A minibinder against a Bacteroidota N-acetyltransferase

The surface that the binder covered on this N-acetyltransferase from Bacteroidota was mostly a stretch of β-strands, where acidic side chains lay among aromatic and small polar ones. The binder, 88 residues long, faced it with its own strands and their connecting loops. All structures and binding outcomes described here were computed, and none was measured.

Target sequence: MQIRQSEEGEEGRFFAVDGEEEIGGMYYTYAPDGKMIIDHTEVSEAYEGKGIGKELLSSLVDFVRVKKIKVIPHCTYAVAVFKKTSSWQDVLADH

Starting binder: QSLRELYRRLFERALREQGIEIIRLSAREDRFDGRPRVRFILFARYDGRPYRFFAIAADGEAELGNSEELPDAILEAFRRFAELVRRQ

Predicted starting complex, target first:
């Protein structure tokens, strides 16, 4: 399993691939001020409970740290993971 | 016409029927679990307030993703969109 990223215009996603099959994704947009908004997170039902959603967010956190982008979580999964992962909270726009 | 453009037009129609102003509607076609689908990011205005929400249409079904409460008019527009998708 590997995590990939794609971006087109002001929209992008991190996605998990198993072989040739996409099995999870974390979707984002950029606000006018350059902050990243996490809009939706999904994991294939067959792959639930394997930490894929957290691996997607980990990759996103690494990306925004390198780019010095602040994050607004706007989906329930991302909000929950940030709340319980204090070491990632420095990337939050309201931190 | 592509699935993306068809579903986009259906969603726009459903939103306009409820008097919802579309600030931005982004529609992207992809595959998930081997199934084609369209995913949407919507910025809309209703009753003077902006709303942002995510939606997916696949296999004649639609679902709404959102971390905040949406007004009944937007929920009704989504329900109508889902009905139109099922009839395709």
């Amino acid at each position: 399993m590997q995590i990939r990223q794609s971006e087109e215009g002001e929209e992008g996603r991190f996605f998990a691939v198993d072989g040739e099959e996409e099995i999870g994704g974390m979707y984002y947009t950029y606000a006018p001020d350059g902050k990243m908004i996490i809009d939706h997170t999904e994991v294939s039902e067959a792959y639930e409970g394997k930490g894929i959603g957290k691996e997607l967010l980990s990759s996103l956190v690494d990306f925004v740290r390198v780019k010095k982008i602040k994050v607004i979580p706007h989906c329930t999964y991302a909000v929950a993971v940030f709340k319980k992962t204090s070491s990632w909270q420095d990337v939050l726009a309201d931190h | 016409q592509s699935l993306r453009e068809l579903y986009r037009r259906l969603f726009e129609r459903a939103l306009r029927e409820q008097g919802i102003e579309i600030i931005r509607l982004s529609a992207r076609e992809d595959r998930f679990d081997g199934r084609p689908r369209v995913r949407f990011i919507l910025f809309a205005r209703y009753d003077g307030r902006p709303y942002r929400f995510f939606a997916i249409a696949a296999d004649g079904e639609a679902e709404l993703g959102n971390s905040e409460e949406l007004p009944d008019a937007i929920l009704e527009a989504f329900r109508r969109f889902a009905e139109l998708v099922r009839r395709q």

In the starting model, binder R24, R28, R37 and R52 formed salt bridges with target carboxylates, while binder F32 and F54 supplied aromatic packing. Each candidate was made from the template, the best design up to that point.

The edit R39→V was predicted to diminish binding sharply. On the binder's second strand, the arginine had rested against target Y27 despite the like charge of target R13 nearby. With valine, the binder could not be placed reliably. The reach of the long side chain may have mattered more than the repulsion.

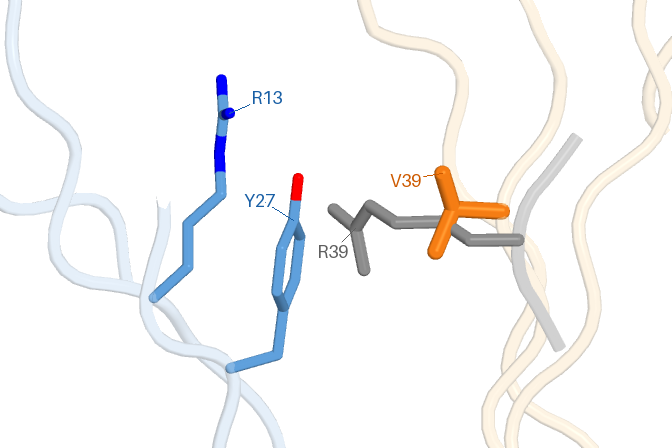
Binder R39→V near target R13 and Y27, with the old side chain gray, the new one orange and target residues blue. Here and below, any dashes link polar atoms that lie close in one sampled model; the description keeps to bonds found in a majority of the models.

A candidate carrying F32→N and E63→Y ranked far lower. F32, on the first strand, had covered target I23, G24, E42, V43 and S44, whereas E63, on the fourth, had no lasting partner. No dependable complex emerged. Replacing the broad ring with a small amide was the likelier cause, although the edits were not separated.

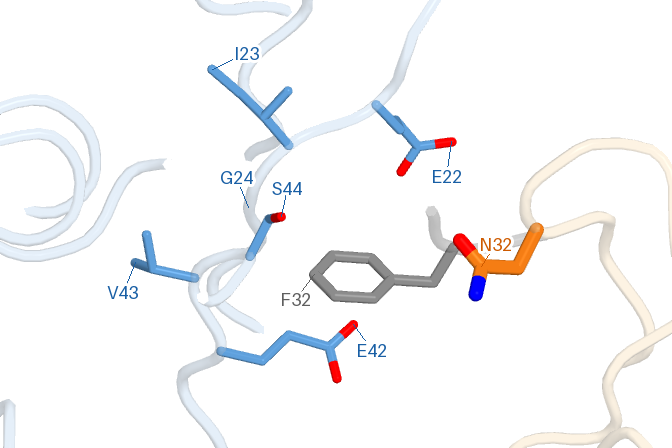
Binder F32→N beside target I23, G24, E42, V43 and S44.

Together, R37→K, I56→A and E63→R came out far behind in the prediction. R37, on the second strand, had hydrogen-bonded to target Y27 and paired with target E42, and I56, on the third, had leaned on target H40. Lysine keeps the charge but lacks arginine's spread of donors, and alanine offers little surface. The binding geometry was too uncertain to test either explanation.

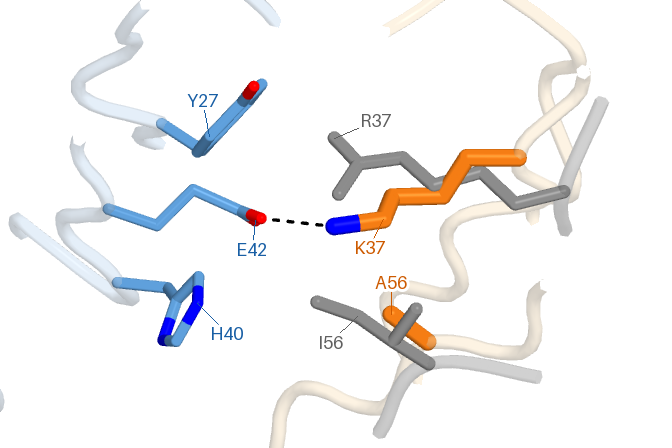
Binder R37→K and I56→A with target Y27, H40 and E42.

The predicted effect of S26→Y with F32→Y was strongly negative. Both lay on the first strand, where the serine had hydrogen-bonded to target E11. A bulky ring there, or an added hydroxyl against the target's I23 and V43 patch, might have crowded the interface, but the model settled on no clear arrangement.

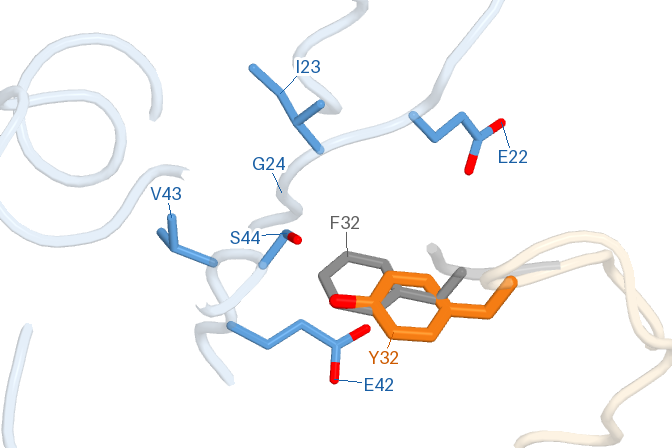
Binder F32→Y beside target I23, G24, E42, V43 and S44.

The combination of R37→K, F54→Y and E68→F was computed to be highly unfavorable. F54, on the third strand, had lain against target Y27 and H40, and loop residue E68 against target H74. Again the docking was unreliable. R37→K had now appeared in two poor candidates, which cast suspicion on it without isolating it.

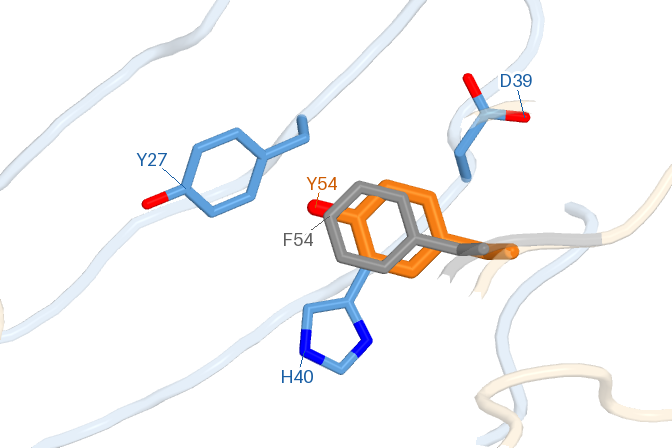
Binder F54→Y with target Y27, D39 and H40.

With S26→K, F54→M and I56→H, the candidate ranked lower. K26 turned the hydrogen bond to target E11 into a salt bridge, but binder R24 lost its own bridge to that glutamate. M54 kept the packing against target Y27 and H40 and added D39, while H56 only grazed target H40 and E42. Binder I41 also left target T29. New hydrogen bonds from binder G34 and N66 apparently did not offset the losses.

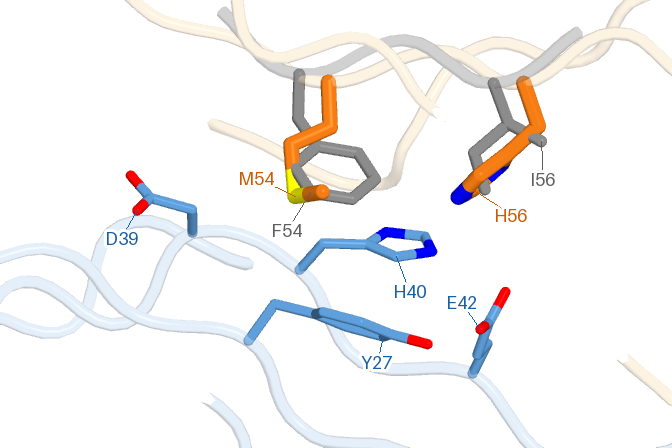
Binder F54→M and I56→H with target Y27, D39, H40 and E42.

The edit N66→D was predicted to boost binding greatly. The loop asparagine had only brushed target H74 and T76, whereas aspartate sat against T76 and hydrogen-bonded to it. A carboxylate is a stronger acceptor than an amide of similar size, which may have secured this loop. Elsewhere, binder D33 gained a backbone hydrogen bond with target E22, though binder D30 drew near that residue's like charge. This candidate became the template.

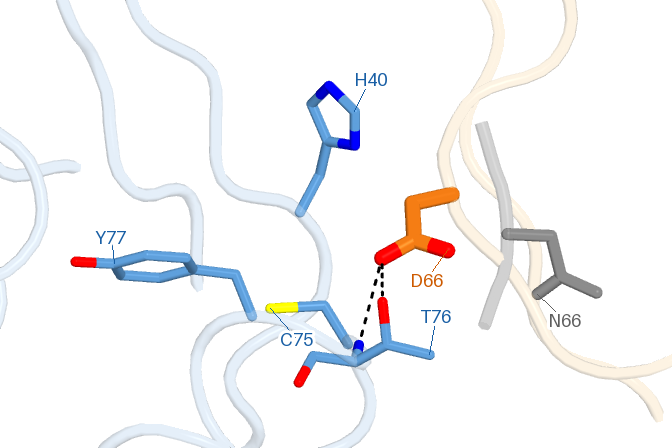
Binder N66→D near target H40, C75, T76 and Y77, with the old binder laid onto the new pose.

R37→W came out far behind the template in the prediction. Tryptophan lay against target E42, but the salt bridge to it and the hydrogen bond to target Y27 were gone. Binder E63 also came close to the like charge of E42. This single edit suggested that the site needed arginine's charge and donors, for which bulk was no substitute.

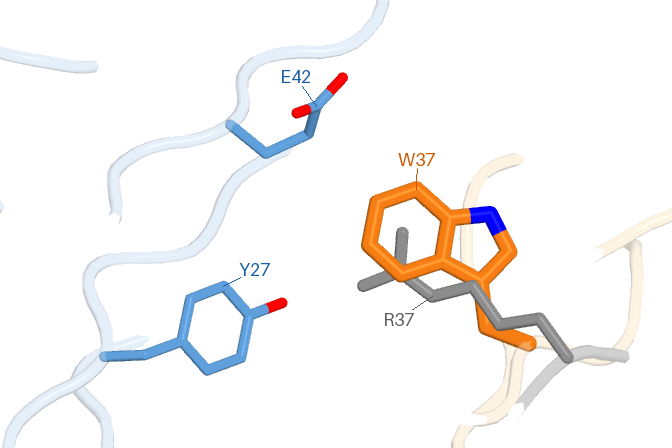
Binder R37→W with target Y27 and E42.

D33→A left predicted binding about the same. The loop aspartate had touched and hydrogen-bonded to target S44. Alanine gave this up but kept the backbone hydrogen bond with target E22, so the acidic side chain seemed dispensable. The template stayed as it was.

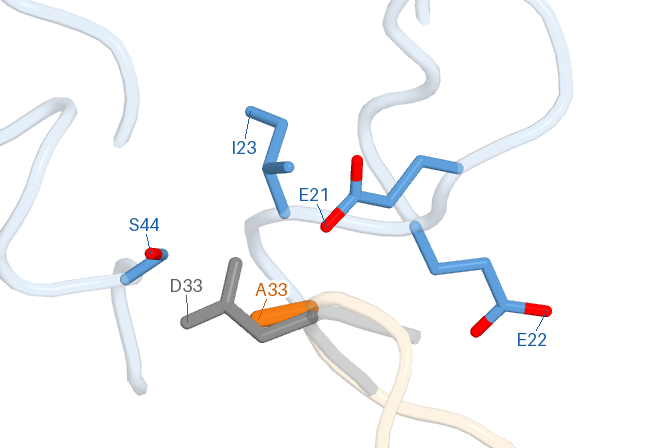
Binder D33→A with target E21, E22, I23 and S44.

Pairing R39→Q with I56→L had a strongly negative predicted effect. In the template, R39 still lay on target Y27, while I56 merely skimmed target E42. The candidate gave no trustworthy pose. Given the earlier result with valine, loss of the arginine was the more plausible cause.

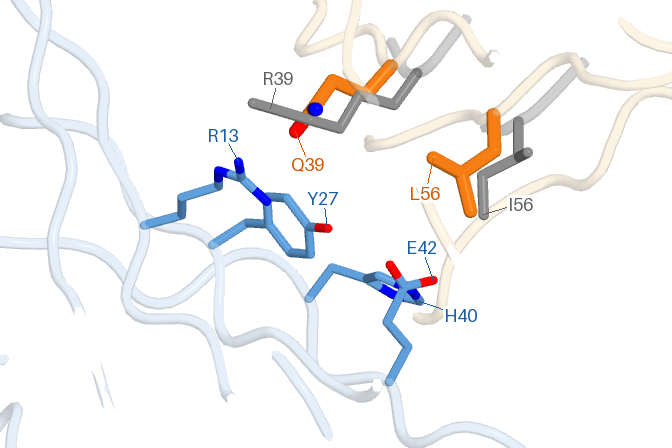
Binder R39→Q and I56→L with target R13, Y27, H40 and E42.

D33→A together with G65→K was computed to be favorable. A33 again kept only the backbone bond to target E22. On the fourth strand, lysine laid a side chain against target H40, which glycine had scarcely reached. Binder D66 shifted its packing from target T76 to H40 and C75, and binder I41 met target D39. Since D33→A alone had been neutral, the gain probably came from the lysine. Both edits entered the template.

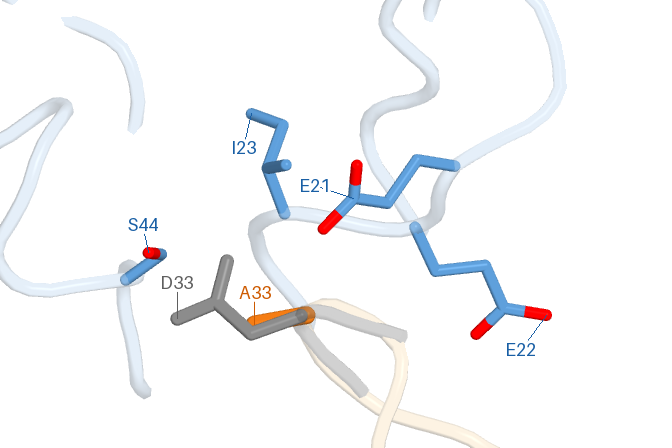
Binder D33→A beside target E21, E22, I23 and S44.

R28→K ranked about level with the template and was not kept. The first-strand arginine had formed salt bridges with target E8 and E11. Lysine retained the bridge to E8 and still touched E11, which appeared to be enough.

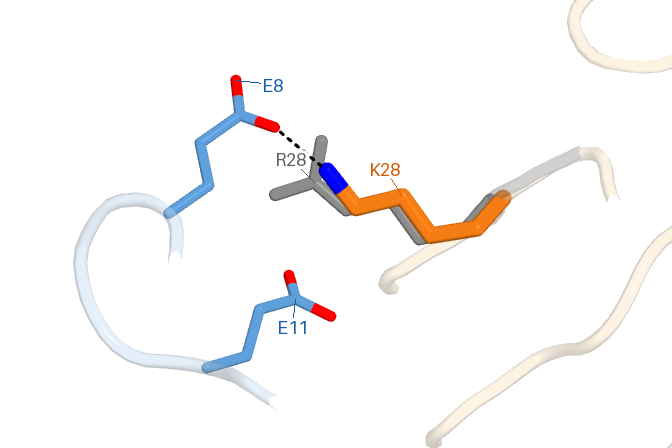
Binder R28→K with target E8 and E11.

The edit F32→V was predicted to diminish binding severely. Valine made no persistent contact with the patch that the ring had covered, and the backbone hydrogen bonds from binder A33 and G34 to target E22 and E21 disappeared too. Hydrophobic character alone was evidently insufficient, and the ring probably also held the adjoining loop in place.

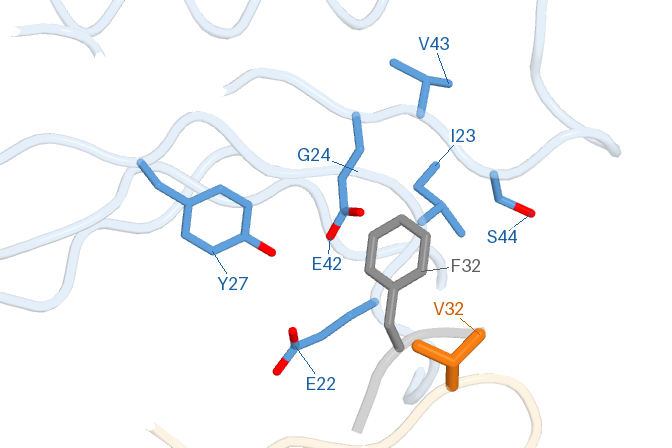
Binder F32→V with target E22, I23, G24, E42, V43 and S44.

E68→Q made no appreciable difference to the prediction. By this stage the loop glutamate had no stable contact with the target, and glutamine only just reached target H74. Removing the charge seemed to offer little by itself, and the edit was not carried forward.

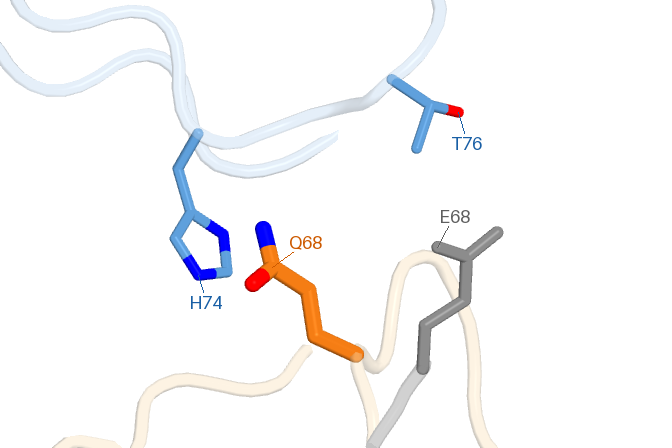
Binder E68→Q near target H74 and T76.

A candidate with D30→Q, R31→V and E68→H came out ahead in the prediction. On the first strand, D30 had made only glancing contact with target R13 and Y27, whereas glutamine hydrogen-bonded to target E22 and Y27. A longer, neutral donor plausibly suited this acidic neighborhood. V31, like the arginine before it, hardly met target E22. H68 settled against target T76, and binder K65 gained a salt bridge with target E42. No single edit could be credited, and all three joined the template.

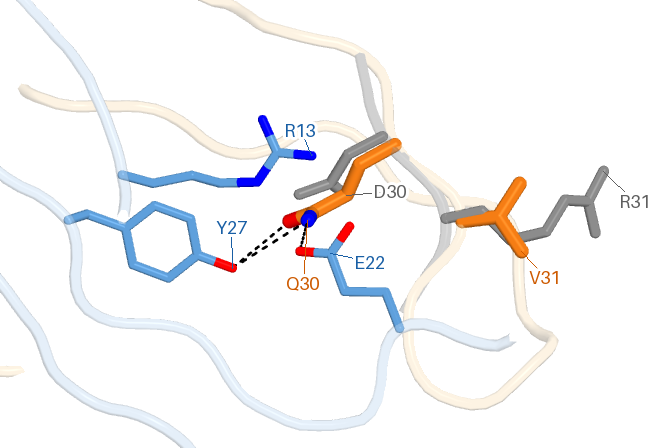
Binder D30→Q and R31→V with target R13, E22 and Y27.

The binder edits R13→E, E63→R and E69→G were computed to be about neutral. These positions, in the first helix, the fourth strand and a loop, had no sustained contact with the target before or after. The template was retained.

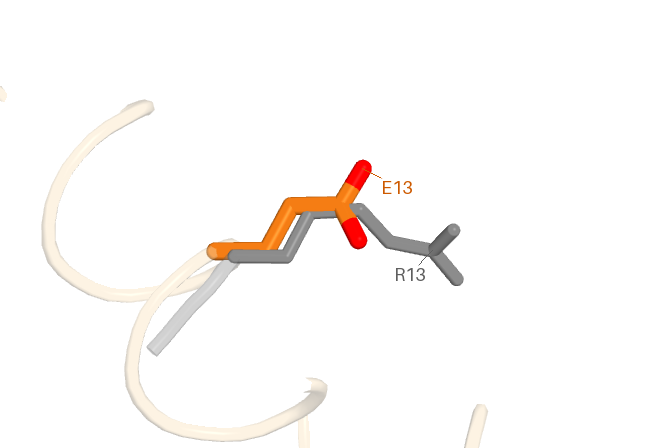
Binder R13→E, with no target residue close enough to be drawn.

The best design overall carried D30→Q, R31→V, D33→A, G65→K, N66→D and E68→H. It ranked far higher than the starting binder, and its interface was predicted with confidence.

Final binder: QSLRELYRRLFERALREQGIEIIRLSAREQVFAGRPRVRFILFARYDGRPYRFFAIAADGEAELKDSHELPDAILEAFRRFAELVRRQ

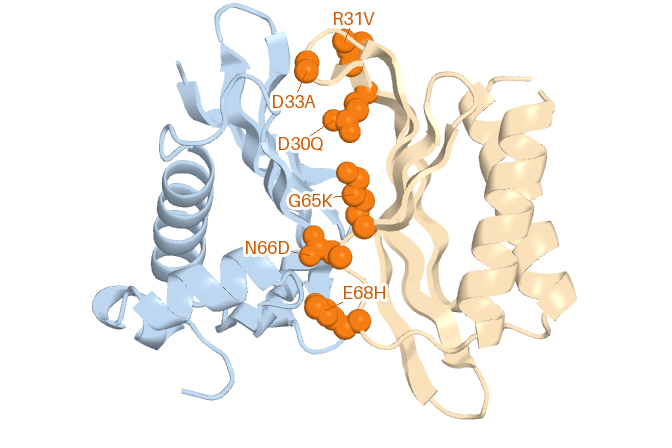
The whole final complex, with the target pale blue, the binder pale orange and side chains that differ from the start as orange spheres.

For this target, the predictions favored a binder with phenylalanine at 32 over the target's I23 and V43 patch, arginine at 37 to engage target Y27 and E42, and arginine at 39 along Y27. They also favored aspartate at 66 beside target T76 and, probably, lysine at 65 across target H40. Glutamine at 30 and histidine at 68 added contacts as part of a favorable group. Either arginine or lysine served at 28, facing target E8. Binder S26, R52 and F54 kept their places at the interface but were never tested alone, while the side chain at 33 mattered little.

The predictions argued against shrinking binder F32, trading the polar contacts of R37 for aromatic bulk, or removing R39 merely because it lay near a like charge. They favored preserving those anchors and extending the interface from positions that had only just reached the target.